Target, a DUF3310 domain-containing protein from Sarumanvirus: MNFEIPKRHPFAVPESMVLPPNTAVPLTVHHPDYEHVNHPKHYNTHPSGVECVDIAELMLFNVGNAFKYVYRRGDKGKARQDIDKALWYLRRELDRLSLFVLKNPAHVVDCMYANDTFSEEVWALSYRVIALEPHPLVADFYSAIFDDCSISNYINSLEEAISLLERLKQET

Starting binder, a 76-residue minibinder: SEDEAVYERLLGQVQALIAAVEAEIAADDGDDDDPNSEPNRRLRRLQRMLRGLLRHRNNPEMVAAVRFSFQVFKAQ

Structure prediction before any mutation:
């Protein structure tokens, strides 16, 4: 059975994050020199205030890169190209899973998936990113790539993520 | 406890909205085989919130985070 029943979507943000989105990014403390070194002057900060690296570095390589390209899309005026890069990484992840399954059929049950390494703190950041994302297709994309975790749920979430980005690209 | 009562109330609210969206989809037999239609995307978001409640059942701070996400979702 290649595609299971719809995945349960268990994402949460701590209650201390109840406040609505604020375009003044209160969680970001920018020192002028630090910002020029670590964040280019034209860096667009997400409304959640969450730094990309704080989530991406705990994701699997391909999915983390897809997240990065969507999260920072358009920072250099090339949003459609950034979406194409994210699509490339998601399709590569499906390819990786296909090769993994073929090489290790006895271990398919043990194969896990994107967010097994998330601490409670990283889960909270991911929920905040989803909740405060203003573009509905992009919020759904984050919801899909931050999803848990049986192999069939993961494949379904990757395919959903690809479909969402293809639609986003057409609207960009 | 109060935490348990808050959890059960939130769980019921999420489940009720899932049921409402499912009914909306069923009533629109125009159909949808489009997995990216707005009702289907809303359903998946809610199902993921439900999974979050189940995963974090014993962590009130994380349950509150799902509550926040749910409240923002409803306001849209």
């Amino acid at each position: 059975m290649n595609f299971e029943i719809p995945k349960r979507h268990p994402f949460a943000v701590p209650e201390s994050m109840v406040l609505p989105p604020n375009t003044a990014v209160p969680l970001t403390v920018h020192h002028p020199d630090y910002e020029h070194v670590n964040h280019p002057k034209h860096y667009n900060t997400h409304p959640s205030g969450v730094e990309c690296v704080d989530i991406a570095e705990l994701m699997l390589f391909n999915v983390g890169n897809a997240f990065k390209y969507v999260y920072r899309r358009g920072d250099k005026g090339k949003a459609r190209q950034d979406i194409d890069k994210a699509l490339w990484y998601l399709r590569r992840e499906l390819d990786r899973l296909s090769l993994f399954v073929l090489k290790n059929p006895a271990h398919v049950v043990d194969c896990m998936y994107a967010n097994d390494t998330f601490s409670e703190e990283v889960w909270a950041l991911s929920y905040r990113v989803i909740a405060l994302e203003p573009h509905p297709l992009v919020a759904d994309f984050y919801s899909a790539i931050f999803d848990d975790c049986s192999i069939s749920n993961y494949i379904n979430s990757l395919e959903e993520a690809i479909s969402l980005l293809e639609r986003l690209k057409q609207e960009t | 406890s109060e935490d348990e009562a808050v959890y059960e109330r939130l769980l019921g609210q999420v489940q009720a909205l899932i049921a409402a969206v499912e009914a909306e989809i069923a009533a629109d037999d125009g159909d949808d085989d489009d997995p990216n239609s707005e009702p289907n995307r809303r359903l998946r978001r809610l199902q993921r919130m439900l999974r979050g409640l189940l995963r974090h059942r014993n962590n009130p701070e994380m349950v509150a985070a799902v509550r926040f996400s749910f409240q923002v979702f409803k306001a849209q």

The site was a largely helical face of the target. Arginines on the binder's second helix faced the target's acidic Asp140, Asp147, Asp148 and Glu160. The end of that helix and the third helix lay against target Trp123, Ala124, Tyr127, Ala131 and Leu132, while a binder loop reached target Ser163 and Arg167.

All structures and effects on binding described here were computed, and none was measured. Each design was made from, and compared with, the best one so far, called the parent.

## Design 1: position 56

His56→Met ranked far lower than the starting binder. The histidine, on the second helix, had packed against target Trp123 and Tyr127 and hydrogen-bonded to the tyrosine. Methionine offers neither a ring nor a good hydrogen-bonding group, which may explain why no reliable complex could be modelled.

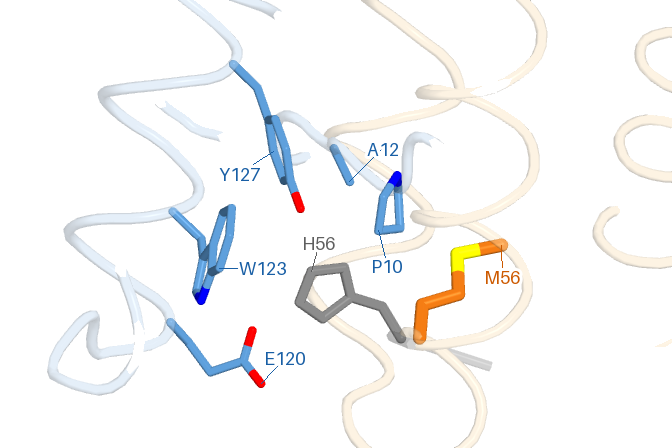
His56→Met is overlaid on the parent's pose near target Trp123 and Tyr127, with the old side chain gray, the new one orange and target residues blue. Here and below, any dashes link polar atoms that lie close in one sampled model; the text follows the consensus of the predictions, so the two can differ.

## Design 2: positions 51, 68 and 76

Arg51→Pro + Phe68→Met + Gln76→Asn was greatly inferior by the score. Arg51 had formed a salt bridge with target Asp147, Phe68 had rested on target Ala131 and Leu132, and Gln76 had only grazed that alanine. The variant's placement was uncertain. Proline within a helix is a natural suspect, but the three effects could not be separated.

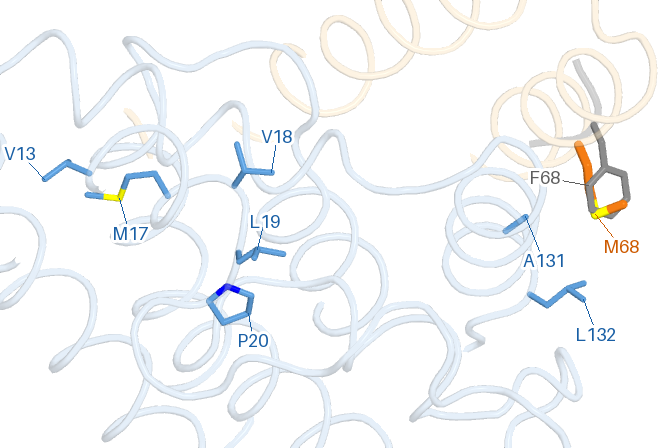
Phe68→Met is shown with target Ala131 and Leu132.

## Design 3: positions 44, 61 and 66

Arg44→Tyr + Glu61→Arg + Val66→Ile also ranked far lower. Of the original residues, only Arg44 had held a steady contact, a salt bridge with packing at target Glu160. Tyrosine cannot supply that charge, but with no dependable pose, the two third-helix mutations remained possible contributors.

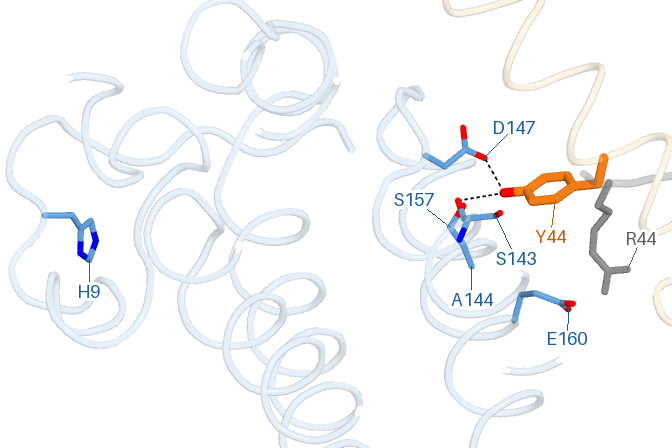
Arg44→Tyr is shown with target Asp147, Ser157 and Glu160.

## Design 4: position 62

Met62→Leu was expected to enhance affinity and became the parent. On the third helix, leucine kept methionine's packing against target Glu120, Trp123 and Ala124 but gave up target Tyr127. The binder shifted, and that tyrosine gained a hydrogen bond from binder Arg55 and packing from binder Ala65. The shorter, branched side chain may have let its neighbours settle more closely.

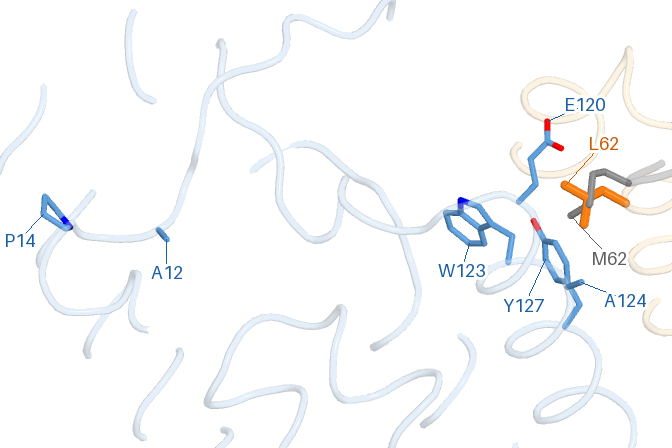
Met62→Leu is shown with target Glu120, Trp123, Ala124 and Tyr127.

## Design 5: position 69

Ser69→Glu was superior by the score and was carried forward. Serine had scarcely reached target Ile130 and Ala131 from the third helix, whereas glutamate packed against both. No salt bridge appeared, so the benefit probably came from the longer side chain rather than its charge.

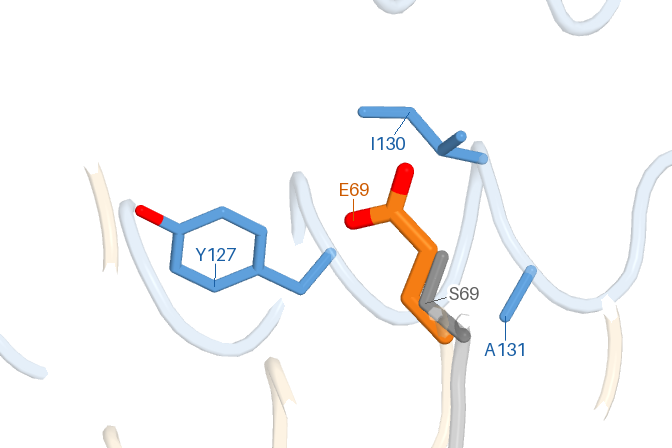
Ser69→Glu is shown with target Tyr127, Ile130 and Ala131.

## Design 6: position 44

Arg44→Tyr, this time alone, ranked lower. Tyrosine still lay against target Glu160, but the salt bridge was gone. Packing apparently could not replace charge pairing at this acidic residue.

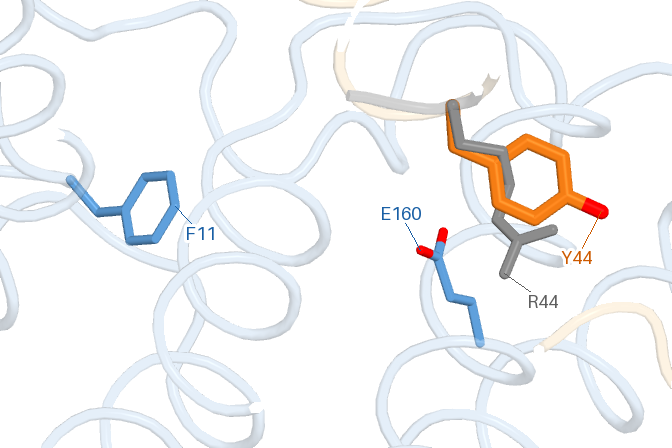
Arg44→Tyr is shown with target Phe11 and Glu160.

## Design 7: position 48

Arg48→Tyr was expected to reduce affinity sharply. Arginine had packed on target Ser143, Ala144 and Asp147 while forming salt bridges to both Asp147 and Glu160. Tyrosine touched target Trp123, Tyr127, Ile130, Ser143, Phe146 and Asp147, and hydrogen-bonded to target Ser126. Binder Asn36 and Arg45 also gained packing, though binder Leu62 left target Trp123. The new contacts seemingly could not make up for removing a positive charge from between two carboxylates.

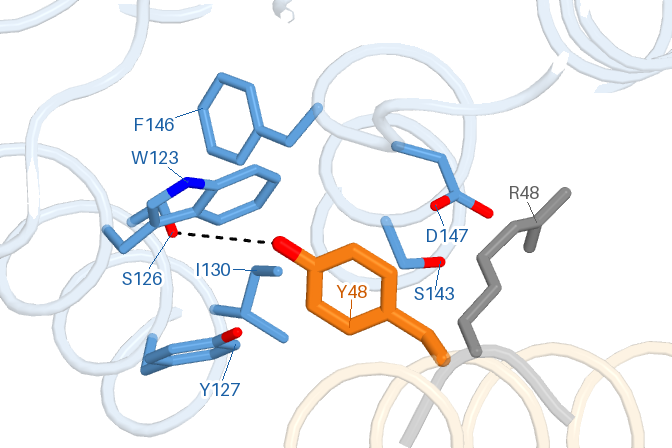
Arg48→Tyr is shown with target Trp123, Ser126, Tyr127, Phe146 and Asp147.

## Design 8: position 69

Glu69→Trp left the ranking about level, so glutamate stayed. Tryptophan retained target Ile130 and Ala131 and extended to Tyr127 and Ser143. Binder Arg48 gained a hydrogen bond to the backbone of that serine, while binder Arg45 lost its packing on target Asp140. Both an acid and an aromatic fitted here, consistent with reach mattering more than charge.

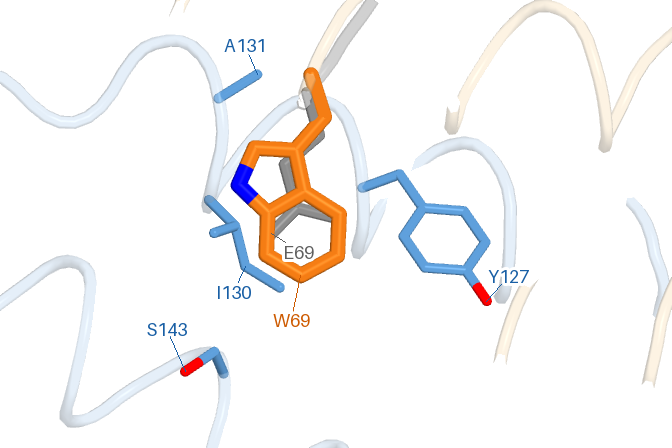
Glu69→Trp is shown with target Tyr127, Ile130, Ala131 and Ser143.

## Design 9: positions 40, 41 and 55

Asn40→Thr + Arg41→Lys + Arg55→Trp proved far inferior by the score. Asn40 had made no lasting contact. Arg41 had packed on target Leu137 and paired with Asp140, despite the like charge of target Arg167 nearby. Arg55 had touched target Trp123 and hydrogen-bonded to Tyr127. Altering either arginine could have been costly, but the modelled complex was too uncertain to interpret.

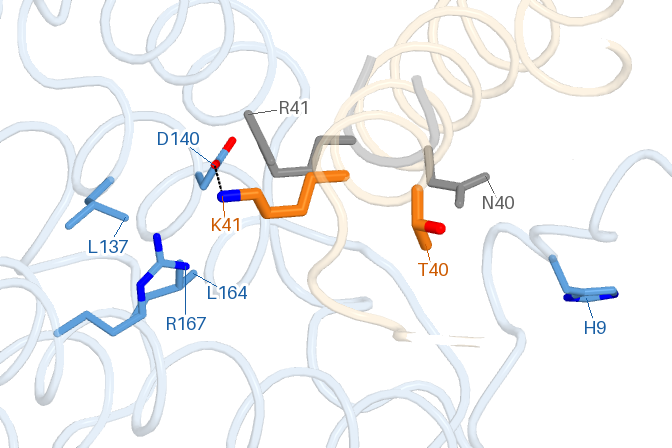
Asn40→Thr and Arg41→Lys are shown with target Leu137, Asp140, Leu164 and Arg167.

## Design 10: positions 48, 51 and 55

Arg48→Gln + Arg51→Met + Arg55→Glu ranked far below the parent. Arg48 had paired with target Asp147 and Glu160, Arg51 with target Asp147 and Asp148, and Arg55 had contacted target Trp123 and Tyr127. No trustworthy pose emerged. Removing three positive charges and adding a negative one probably left the helix poorly matched to this acidic patch.

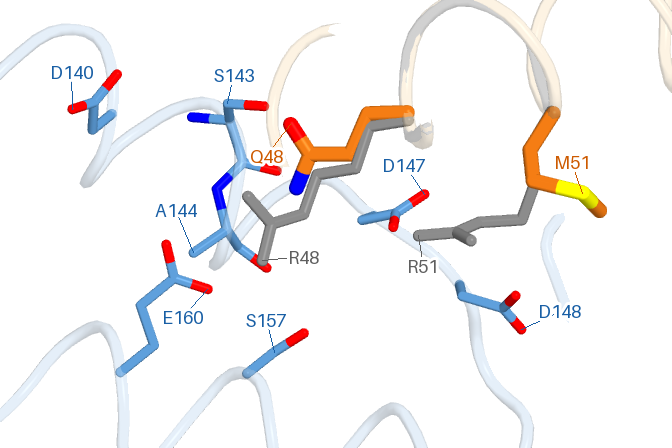
Arg48→Gln and Arg51→Met are overlaid on the parent's pose near target Asp147, Asp148 and Glu160.

## Design 11: positions 61, 65 and 74

Glu61→Phe + Ala65→Ser + Lys74→Ala ranked higher and became the new parent. Glutamate had lacked a steady partner, but phenylalanine packed on target Glu120 and Ala124. Serine kept alanine's contact with target Tyr127 and added Ala124, while position 74 had no stable contact before or after. The pose shifted, bringing binder Leu54 onto target Met17. Broader packing and the removal of an acid near target Glu120 were plausible explanations, although no mutation was tested alone.

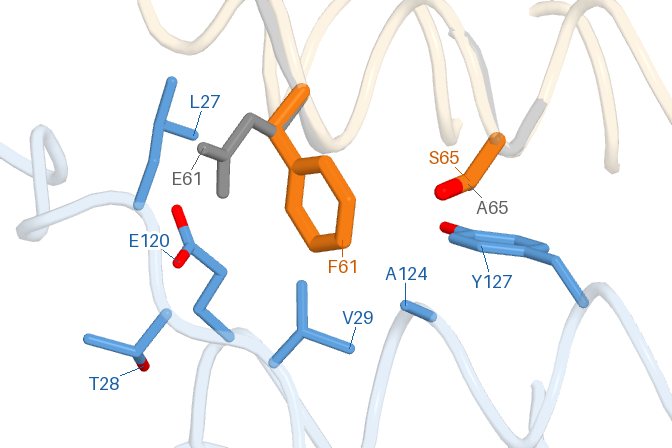
Glu61→Phe and Ala65→Ser are shown with target Glu120, Ala124 and Tyr127, with the old binder overlaid on the new pose.

## Design 12: position 45

A large drop in affinity was predicted for Arg45→Ile. Arginine had packed and formed a salt bridge with target Asp140, whereas isoleucine found no steady partner. The binder moved, gaining contacts with target Ser16, Glu120 and Cys149, but its loop residues Asp34 and Asn36 lost their bonds to target Arg167 and Ser163. The salt bridge had probably helped hold this end of the interface in place.

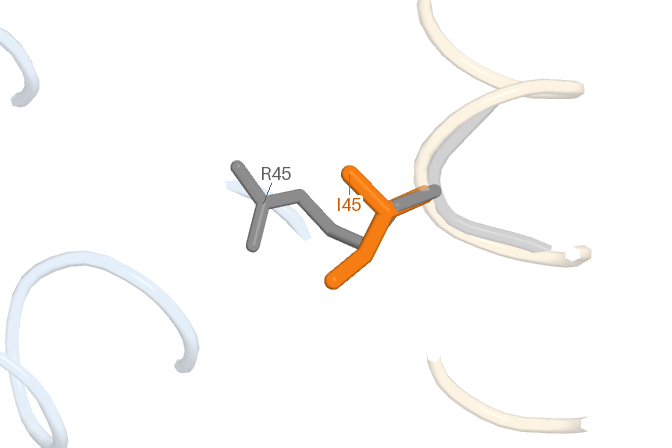
Arg45→Ile is shown with the old binder overlaid on the new pose and no target residue close enough to draw.

## Design 13: positions 41, 55 and 56

Arg41→Phe + Arg55→Lys + His56→Val was markedly inferior by the score. Phenylalanine packed on target Glu160, Leu164 and Arg167 but abandoned Leu137 and the Asp140 salt bridge. Lysine preserved the pairing with target Asp148. Valine lost histidine's packing and hydrogen bond, merely brushing target Tyr127.

In the shifted pose, binder Arg48 gained hydrogen bonds to target Ser143 but lost its salt bridge to Asp147, and binder Asp34 parted from target Arg167. Losing His56 echoed the first design, though it could not be blamed alone.

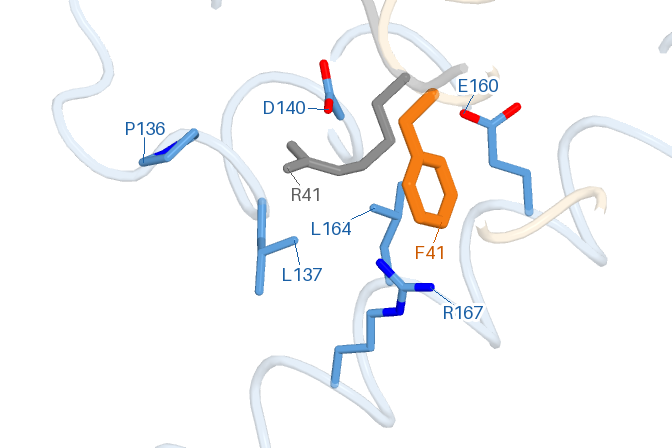
Arg41→Phe is shown with target Leu137, Asp140, Glu160, Leu164 and Arg167.

## Design 14: position 35

Pro35→Met left predicted affinity essentially unchanged and was not kept. The loop proline had no steady contact, and methionine only skimmed target Glu160 and Ser163. As the pose shifted, binder Asp34 lost target Arg167 and binder Leu54 lost target Met17, suggesting that neither contact was essential.

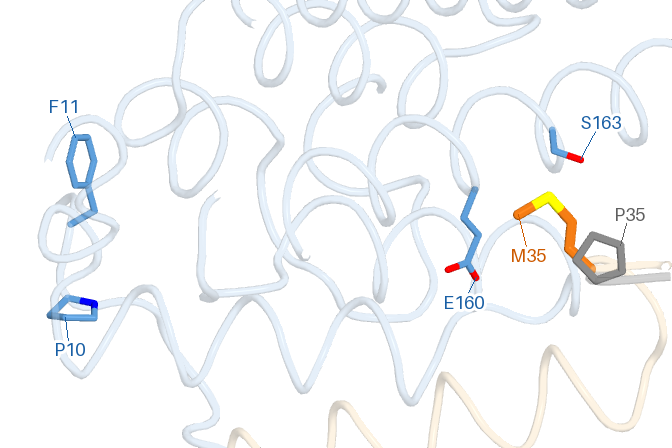
Pro35→Met is shown with target Glu160 and Ser163.

## Design 15: position 66

With Val66→Tyr, the design ranked much lower. Like valine, tyrosine packed on target Tyr127, and it added a hydrogen bond to it. However, the binder shifted: its His56 lost both the hydrogen bond to that residue and the packing on target Trp123, and its Leu54 left target Met17. The larger ring may have displaced a more valuable arrangement.

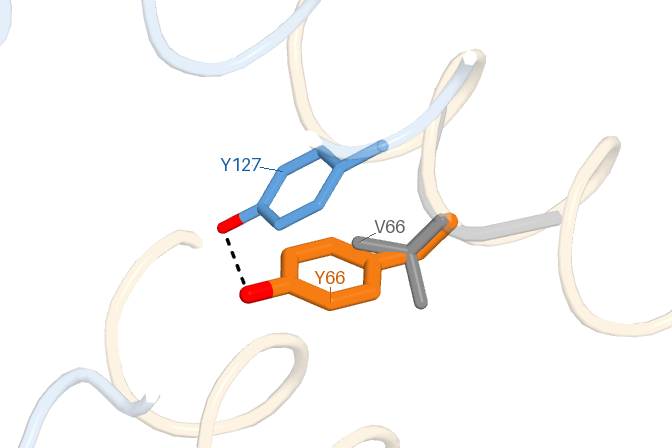
Val66→Tyr is shown with target Tyr127, with the old binder overlaid on the new pose.

## Design 16: position 51

Arg51→Lys was roughly equivalent by the score, and the parent was retained. Lysine kept the salt bridge to target Asp147, packed against it and hydrogen-bonded to the backbone of target Asp148. With a shift in pose, binder Arg55 also paired with Asp147, while binder Leu54 lost target Met17. Either basic residue appeared to serve here.

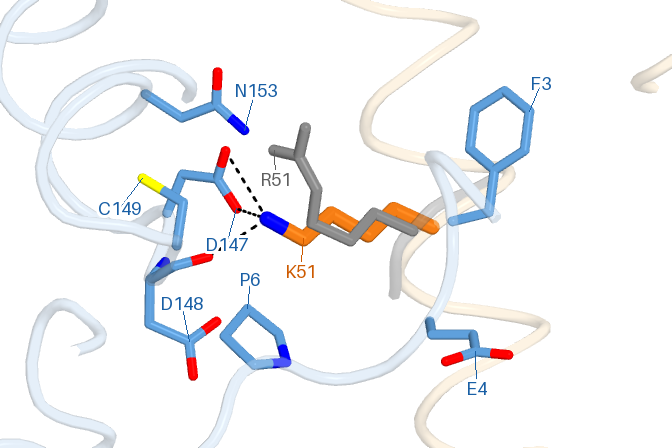
Arg51→Lys is shown with target Asp147, Asp148 and Cys149.

## The final design and the target's preferences

The best overall was design 11, carrying Glu61→Phe + Met62→Leu + Ala65→Ser + Ser69→Glu + Lys74→Ala. It ranked far higher than the starting binder, and its interface was predicted with confidence.

Final sequence: SEDEAVYERLLGQVQALIAAVEAEIAADDGDDDDPNSEPNRRLRRLQRMLRGLLRHRNNPFLVASVRFEFQVFAAQ

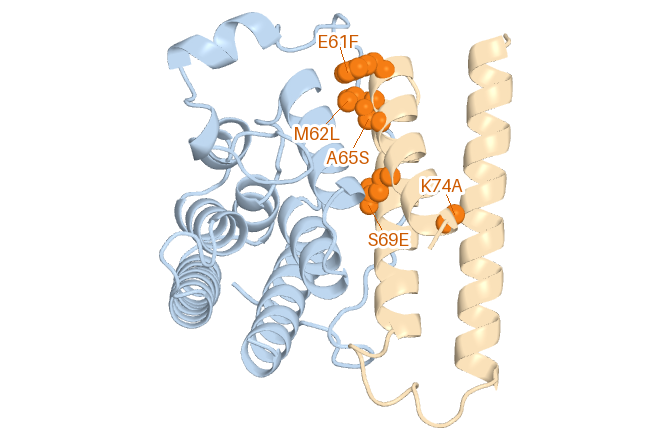
The whole final complex is shown with the target pale blue, the binder pale orange and the side chains that differ from the start as orange spheres.

The predictions favored a positively charged second helix facing the target's acids. Binder Arg41 and Arg45 paired with target Asp140, Arg44 with Glu160, Arg48 with Asp147 and Glu160, Arg51 with Asp147, and Arg55 with Asp148. The evidence was clearest at positions 44, 45 and 48, where single uncharged replacements ranked lower. Position 51 accepted lysine, while 41 and 55 were changed only in combinations.

At target Trp123 and Tyr127, the predictions favored binder His56, which both packed and hydrogen-bonded, with a compact Val66 nearby. On the third helix, they favored leucine at 62 and a side chain at 69 long enough to reach target Ile130 and Ala131. Phe61 and Ser65, beside target Ala124, were supported only jointly with Ala74, and Phe68 remained on target Ala131 and Leu132.

The changes to avoid, by these predictions, were neutralizing the arginines, replacing His56 and crowding target Tyr127 from position 66. Extra contacts did not help when they came at the cost of these salt bridges or the histidine's hold.